Engineer: The target is a CBS domain-containing protein from Flavobacteriaceae, possibly a single domain of it. The site spans strands, helices and loops, mixing nonpolar and charged side chains.

Target sequence: MEKAAFLEAHVFTDLKKIENKSTQEDIHLFSETDFQTILERVEHFGIGIFTITSWLDGKTSGVCTHEEFKRKTTDSKWYKKAFLTFKTATPAMSYTATYKVSARLLAR

Starting minibinder, 71 residues: MRFLTAEQLERYLRRLEREATGPRARALVRRALREFRRNPPEDRIQIFAIFIQEIMAAMEEEDRERERRRQ

Structure prediction before any mutation:
């Protein structure tokens, strides 16, 4: 199974992708509420996250990576803490992330 | 915990350049770094957000190509 197909079927299902001229077709922007759901699904599958980027009024606002927390991409503690930091700083932003889906998950 | 500054984003990109196993990812990182130099710090977060998707995709693809060559 392709990485993009896996994410669509298991992570992004029933969520609304936000259109933005600044994003490419393979970059999926989500509301704060939907991104919370994404992180829960990512944790459930053991999907890794390299980076989280926040967006406000069509422009990027902030970036966090797993490296600044000195944690693996799959360690949910980093991206949960990062997301809490984003939400506390500015409510109602939109979010993108870069994902790592293991070959083991894709073979399922 | 704080959001990454432009300096920290540049440091992250330079790390990715060192870790890249193939030329496509390295070229994309170098393009992102050139755009950093051409633009003020306040624009670099957006430059990073645009390039990081392609960079990570290229790194994964090139890692898979390297694995195939070892078989």
């Amino acid at each position: 199974m392709e990485k993009a197909a896996f994410l669509e079927a298991h992570v992004f299902t029933d969520l609304k992708k936000i259109e933005n001229k600044s994003t490419q077709e393979d970059i999926h922007l989500f509301s704060e509420t939907d991104f919370q759901t994404i992180l829960e699904r990512v944790e459930h599958f053991g999907i890794g996250i390299f980076t989280i980027t926040s967006w406000l009024d069509g422009k990027t606002s902030g970036v966090c990576t797993h490296e600044e927390f000195k944690r693996k991409t799959t360690d949910s503690k980093w991206y949960k803490k990062a997301f809490l930091t984003f939400k506390t700083a500015t409510p109602a932003m939109s979010y993108t992330a870069t994902y790592k889906v293991s070959a083991r998950l894709l073979a399922r | 915990m704080r959001f990454l500054t432009a300096e920290q984003l540049e440091r992250y990109l330079r790390r990715l350049e060192r870790e890249a196993t193939g030329p496509r990812a390295r070229a994309l990182v170098r393009r992102a770094l050139r755009e950093f130099r051409r633009n003020p710090p306040e624009d670099r977060i957006q430059i990073f957000a645009i390039f990081i998707q392609e960079i990570m995709a290229a790194m994964e693809e090139e890692d898979r190509e390297r694995e195939r060559r070892r078989q």

Analyst: All structures and outcomes here are computed predictions, untested by experiment. Each candidate is compared with the template, the best design so far.

Engineer: Does the M56I variant bind the target more tightly than the starting design?

Analyst: No, predicted binding is essentially unchanged. With either side chain at this helix 3 position, the binder has no reliable placement on the target, so there are no contacts to interpret. The template stays.

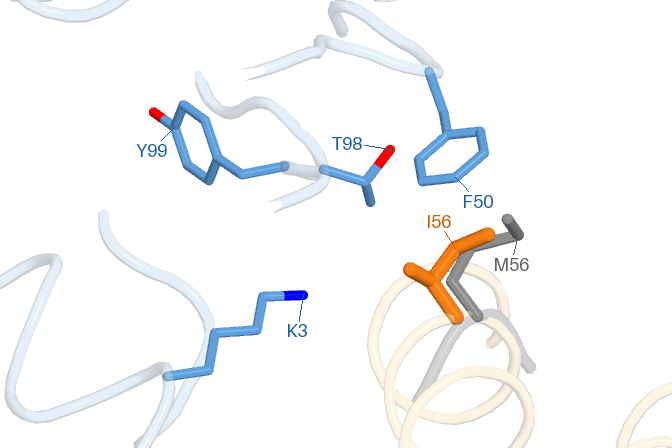
M56I, with the old side chain gray, the new one orange, and target Lys3, Phe50, Thr98 and Tyr99 blue. Each close-up shows one of several predicted models, with close polar atoms joined by dashes; only those that persist from model to model count as bonds in the text.

Engineer: Is the I45A variant a stronger binder?

Analyst: Yes, it is predicted to be stronger, and it becomes the template. The binder now has a credible placement, with its Ala45, in helix 3, grazing target Thr60 and Val63. The bulkier isoleucine may keep the helix from settling against this strand.

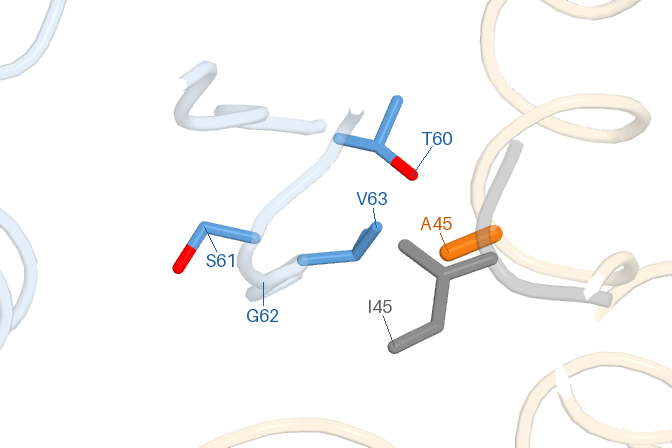
I45A beside target Thr60, Ser61, Gly62 and Val63.

Engineer: True or false: Y12F/R15W/E60R binds less tightly than the template.

Analyst: True, far less tightly in the prediction, with no reliable placement. In the template, binder Tyr12 rests on target Thr51, Thr65 and Glu67, while binder Arg15 and Glu60 form salt bridges with target Glu67 and Lys3, respectively. The candidate removes a hydroxyl and both charge pairings together, so no single replacement can be blamed.

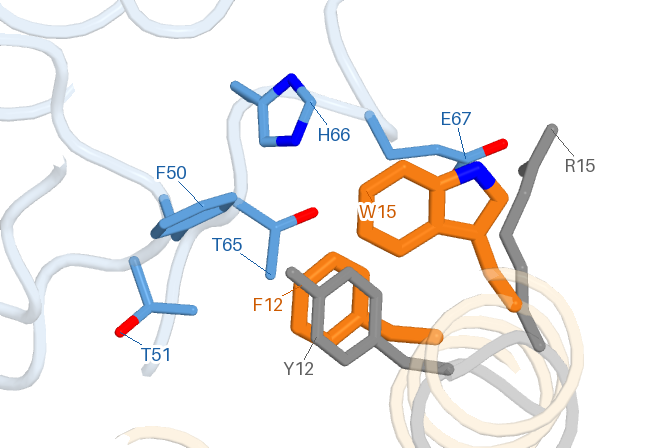
Y12F and R15W near target Thr51, Thr65 and Glu67.

Engineer: True or false: Q8M/L28A/Q53T would boost affinity.

Analyst: True, predicted affinity goes up, and all three carry forward. In binder helix 1, Met8 lies against target Glu68, where glutamine has no lasting contact. Binder position 28 stays off the interface. Binder Gln53 touches target Ile27 and Thr98 and hydrogen-bonds to the Ala97 backbone; the shorter threonine instead meets target Asp26 and Ile27. Either new packing arrangement could help, but neither is isolated.

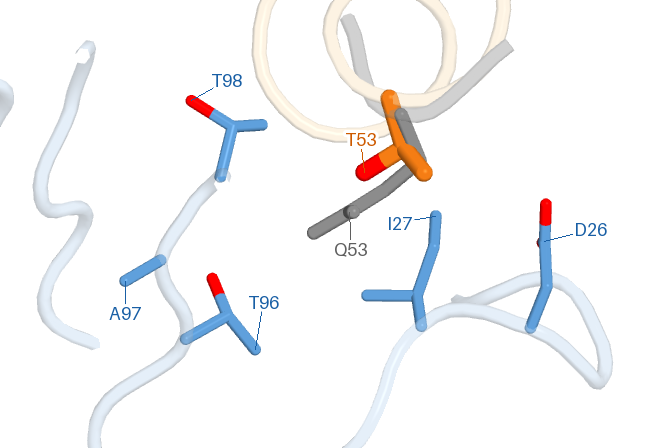
Q53T with target Asp26, Ile27, Ala97 and Thr98.

Engineer: What's the verdict on Y12F alone?

Analyst: Unfavourable, with far weaker predicted binding. Binder Tyr12 sits against target Thr65 and Glu67, and with phenylalanine the binder's placement becomes uncertain. Only the hydroxyl differs, which suggests that this polar patch needs more than a bare ring, although no specific hydrogen bond is evident.

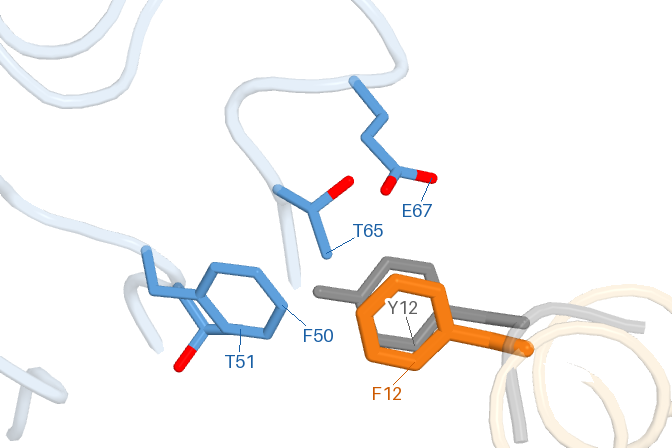
Y12F with target Phe50, Thr51, Thr65 and Glu67.

Engineer: Does F3A/I50R/M56I leave binding intact?

Analyst: No, it severely impairs modelled binding and leaves no dependable placement. In the template, binder Phe3 nestles among target Gly62, Cys64, Thr85, Phe86 and Ala89. Binder Met56 rests on target Phe50 and Thr98, while binder Ile50 only skims a target loop. Losing the aromatic ring is a plausible cause, though the other replacements may contribute.

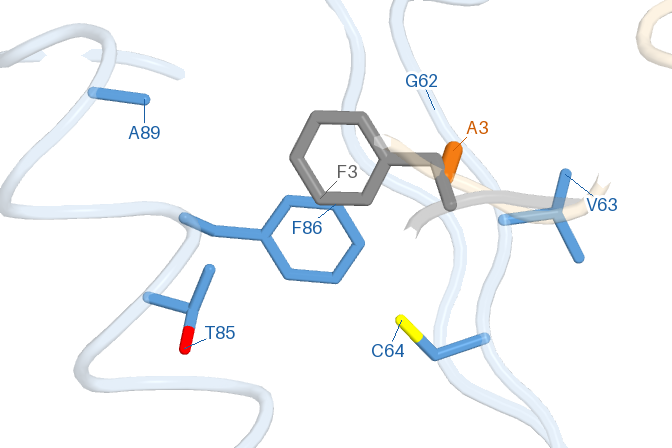
F3A among target Gly62, Cys64, Thr85, Phe86 and Ala89.

Engineer: Does the L9I variant bind more tightly than the template?

Analyst: No; predicted binding is weaker. Binder Leu9, in helix 1, presses against target Val63, which isoleucine hardly reaches. Binder Leu4 also loses its packing with target Cys64 and Thr65, as does binder Met8 with target Glu68. Branching nearer the backbone seems to disturb the surrounding fit.

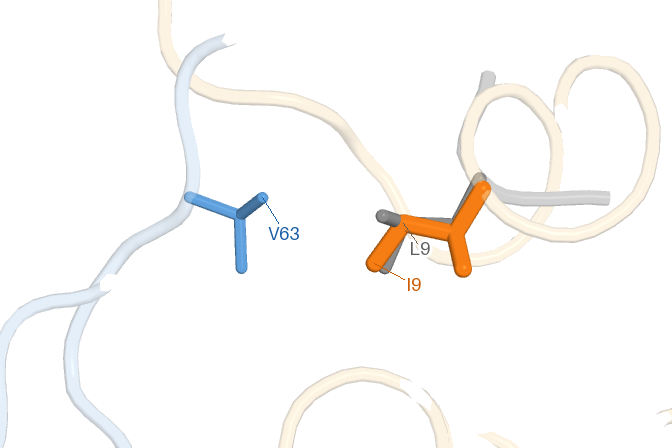
L9I beside target Val63.

Engineer: Is M1N/I50S/E60W a stronger binder than the template?

Analyst: No, it is predicted to be far weaker, with no trustworthy placement. It replaces binder Met1, which touches target Phe69, the lightly engaged binder Ile50, and binder Glu60, which pairs with target Lys3. Tryptophan cannot keep that salt bridge. Both candidates that alter Glu60 fare badly, which implicates it without isolating it.

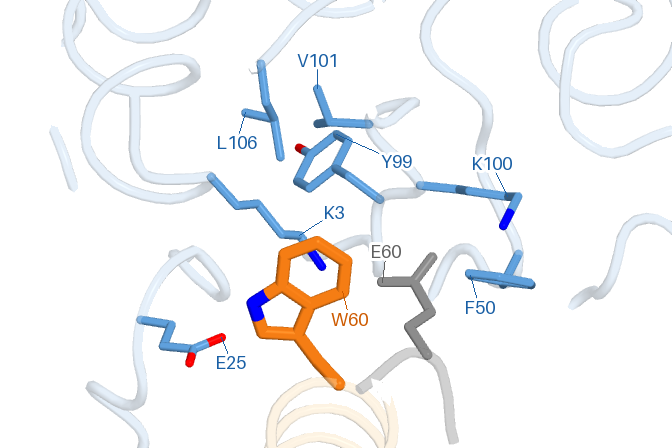
E60W near target Lys3, Tyr99, Lys100 and Val101.

Engineer: True or false: the binder's E67A variant binds less tightly.

Analyst: False; computed binding is roughly equal, and the template stays. Neither glutamate nor alanine makes a lasting target contact this late in helix 3.

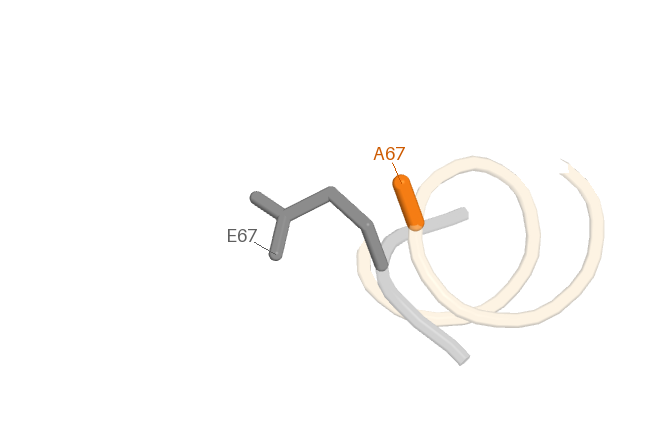
E67A on the binder, with no target residue close enough to draw.

Engineer: True or false: T53W would boost affinity.

Analyst: False; expected affinity goes down. Tryptophan keeps threonine's contacts with target Asp26 and Ile27 and adds Gln24. Binder Met1 gains target Thr85, and binder Gln46 hydrogen-bonds to target Ser22. However, binder Phe3, Leu4 and Met8 lose target Ala89, Cys64 and Glu68, respectively. The large ring may shift the binder away from more valuable packing.

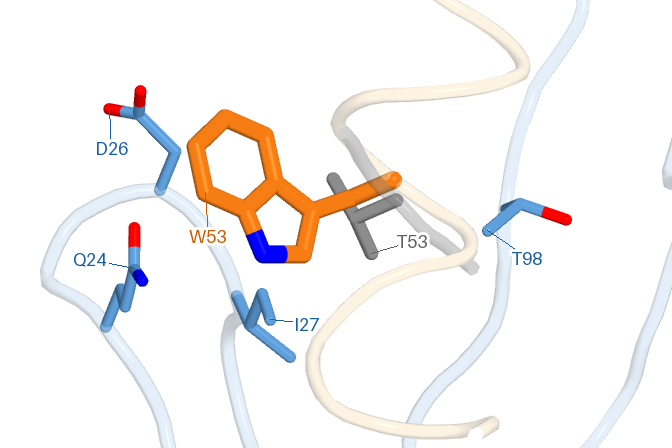
T53W with target Gln24, Asp26, Ile27 and Thr98.

Engineer: What's the verdict on A57D?

Analyst: Favourable: predicted binding improves, making this the template. Binder Ala57, in helix 3, has no steady partner, whereas aspartate forms a salt bridge with target Lys3. That attraction apparently outweighs the nearby negative charge of target Asp26 and the lost contact between binder Phe3 and target Ala89.

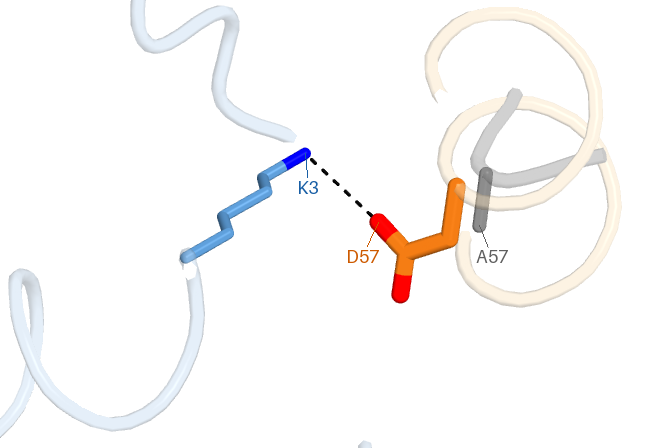
A57D beside target Lys3.

Engineer: Does I50R alone leave binding intact?

Analyst: Yes, essentially untouched in the prediction, so it is not adopted. Either side chain just brushes target Ser22, Gln24 and Ile27, and binder Phe3 picks up target Gly62 without evident benefit. This edge of the interface probably leaves room for a long, charged residue, making I50R an unlikely explanation for the F3A/I50R/M56I result.

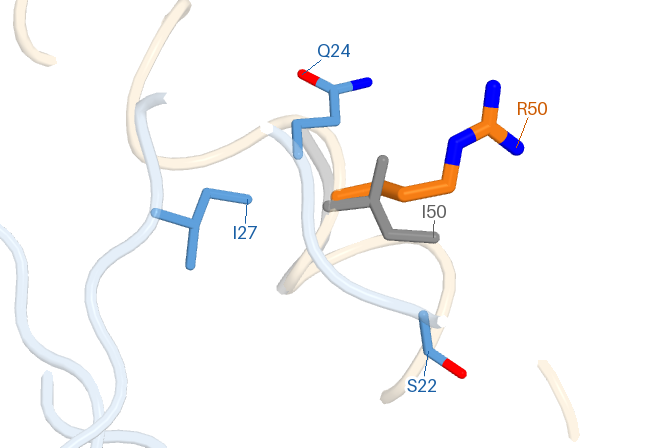
I50R near target Ser22, Gln24 and Ile27.

Engineer: Does the F36L variant bind the target more tightly?

Analyst: No; modelled binding is far weaker, and the placement becomes unreliable. Binder Phe36, in helix 2, has no steady target contact, so the interface does not explain this. Its ring may support the binder's own fold.

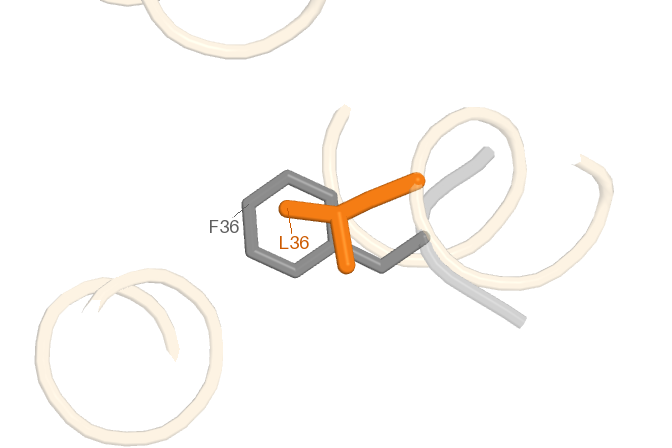
F36L, with no target residue close enough to draw.

Engineer: Is the R70A variant a stronger binder?

Analyst: No, it is predicted to be equivalent, and the template stays. Neither residue engages the target from the end of helix 3. A new hydrogen bond from binder Arg64 to the backbone of target Val101 brings no clear gain.

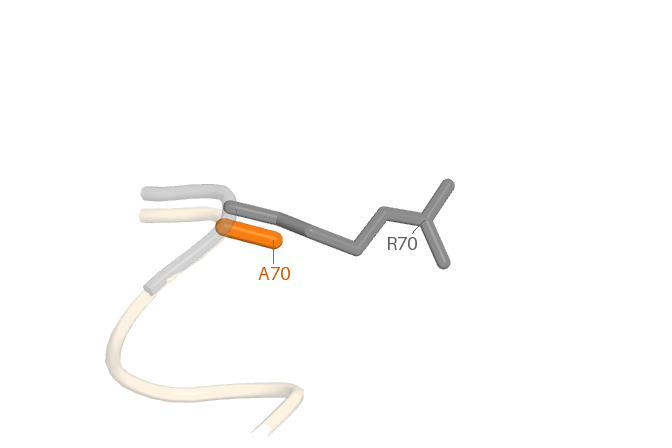
R70A, with no target residue within drawing range.

Engineer: True or false: R2E/T53S/M56Q binds less tightly than the template.

Analyst: True, it is expected to bind less tightly. Binder position 2 loses its light touch on target Val63, Cys64 and Glu68. Serine at binder position 53 gives up target Asp26 and merely grazes Thr98, while binder Gln56 keeps target Phe50 but loses Thr98. Elsewhere, binder Phe3 trades target Thr85 for Gly62, binder Tyr12 loses target Thr51, and binder Glu60 loses its hydrogen bond to the backbone of target Val101. The interface seems broadly loosened, with no single cause identifiable.

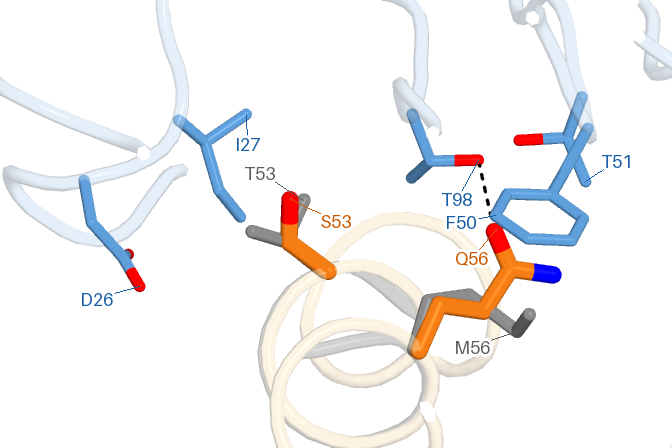
M56Q and T53S with target Asp26, Phe50 and Thr98.

Engineer: True or false: E42G would boost affinity.

Analyst: False; predicted affinity stays level, and the template is retained. Neither residue holds onto the target. Glycine often destabilises helices, but may cost little at the start of helix 3.

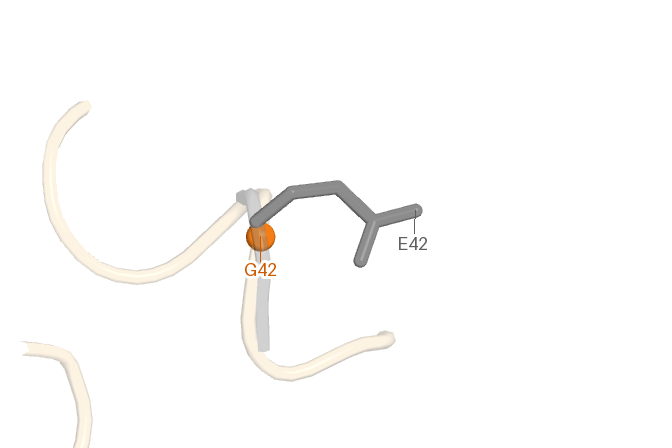
E42G, with no target residue near enough to show.

Engineer: What's the verdict on F3P?

Analyst: Unfavourable, with far weaker computed binding. From the binder's opening loop, Phe3 reaches target Cys64, Thr85 and Phe86, whereas proline meets only target Gly62. Proline probably leaves that largely nonpolar patch unfilled, and may also constrain the loop.

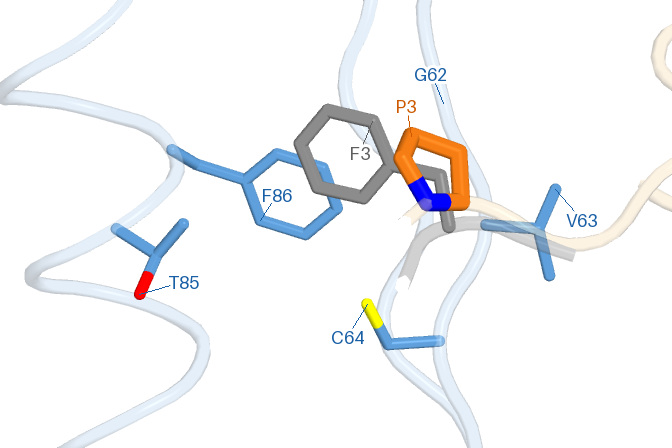
F3P with target Gly62, Cys64, Thr85 and Phe86.

Engineer: Does L4I leave binding intact?

Analyst: No, it greatly impairs predicted binding. Binder position 4 keeps its backbone hydrogen bond with target Val63 and its contact with Glu68, but its packing moves from target Thr65 to Val63. Binder Phe3 also loses target Thr85. These modest shifts only partly explain so large a drop; isoleucine's branching may strain the loop.

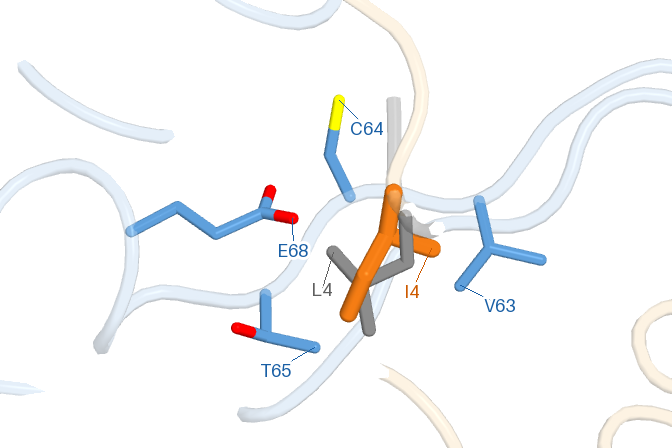
L4I with target Val63, Cys64, Thr65 and Glu68.

Engineer: Does the M1S variant bind more tightly than the template?

Analyst: Yes, it is predicted to bind more tightly, and it is kept. Binder Met1 touches target Thr85, whereas serine has no steady contact, and binder Arg2 now sits near the similarly charged target Lys81. These contacts do not explain the gain.

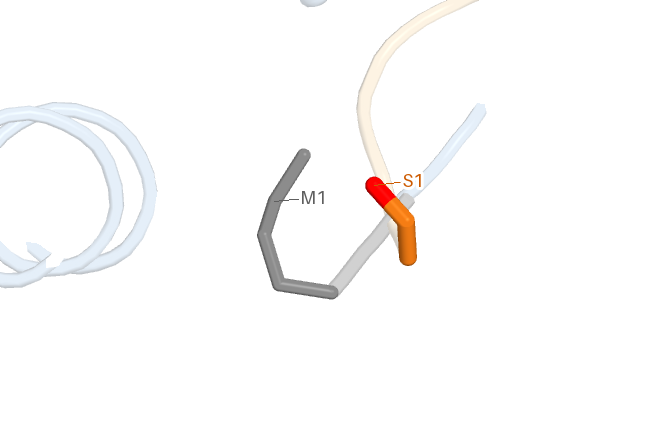
M1S, with the old binder laid onto the new pose and no target residue close enough to draw.

Engineer: Which design is best overall?

Analyst: The one carrying M1S/Q8M/L28A/I45A/Q53T/A57D. It is predicted to bind far better than the start, with a confidently modelled interface.

Final sequence: SRFLTAEMLERYLRRLEREATGPRARAAVRRALREFRRNPPEDRAQIFAIFITEIMDAMEEEDRERERRRQ

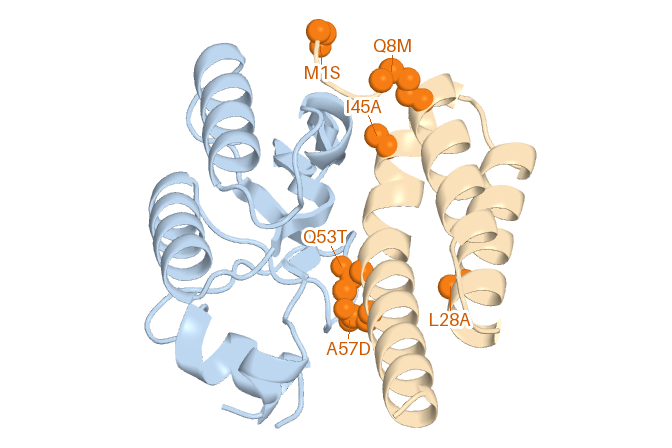
The final complex, with the target pale blue, the binder pale orange, and side chains that differ from the start as orange spheres.

Engineer: What does this target want from a binder?

Analyst: In the binder's opening loop, the predictions favour aromatic Phe3 against target Cys64, Thr85, Phe86 and Ala89, and Leu4 pairing its backbone with target Val63. In helix 1, they favour Leu9 on target Val63 and Tyr12, hydroxyl included, on target Thr51, Thr65 and Glu67. Binder Met8 packs against target Glu68 and binder Arg15 pairs with target Glu67, though neither is assessed alone.

In helix 3, they favour a small residue at 45 and an acid at 57, which joins binder Glu60 at target Lys3. Between these positions, nonpolar Phe48, Ala49, Ile52 and Met56 cover the target's strands, binder Gln46 hydrogen-bonds to target Thr60, and compact threonine suits position 53 better than tryptophan.

The predictions argue against isoleucine at binder positions 4 and 9, removing the Tyr12 hydroxyl, losing the aromatic ring at 3 or 36 and, less certainly, giving up the acid at 60. The single replacements at binder positions 42, 50, 67 and 70 make little predicted difference.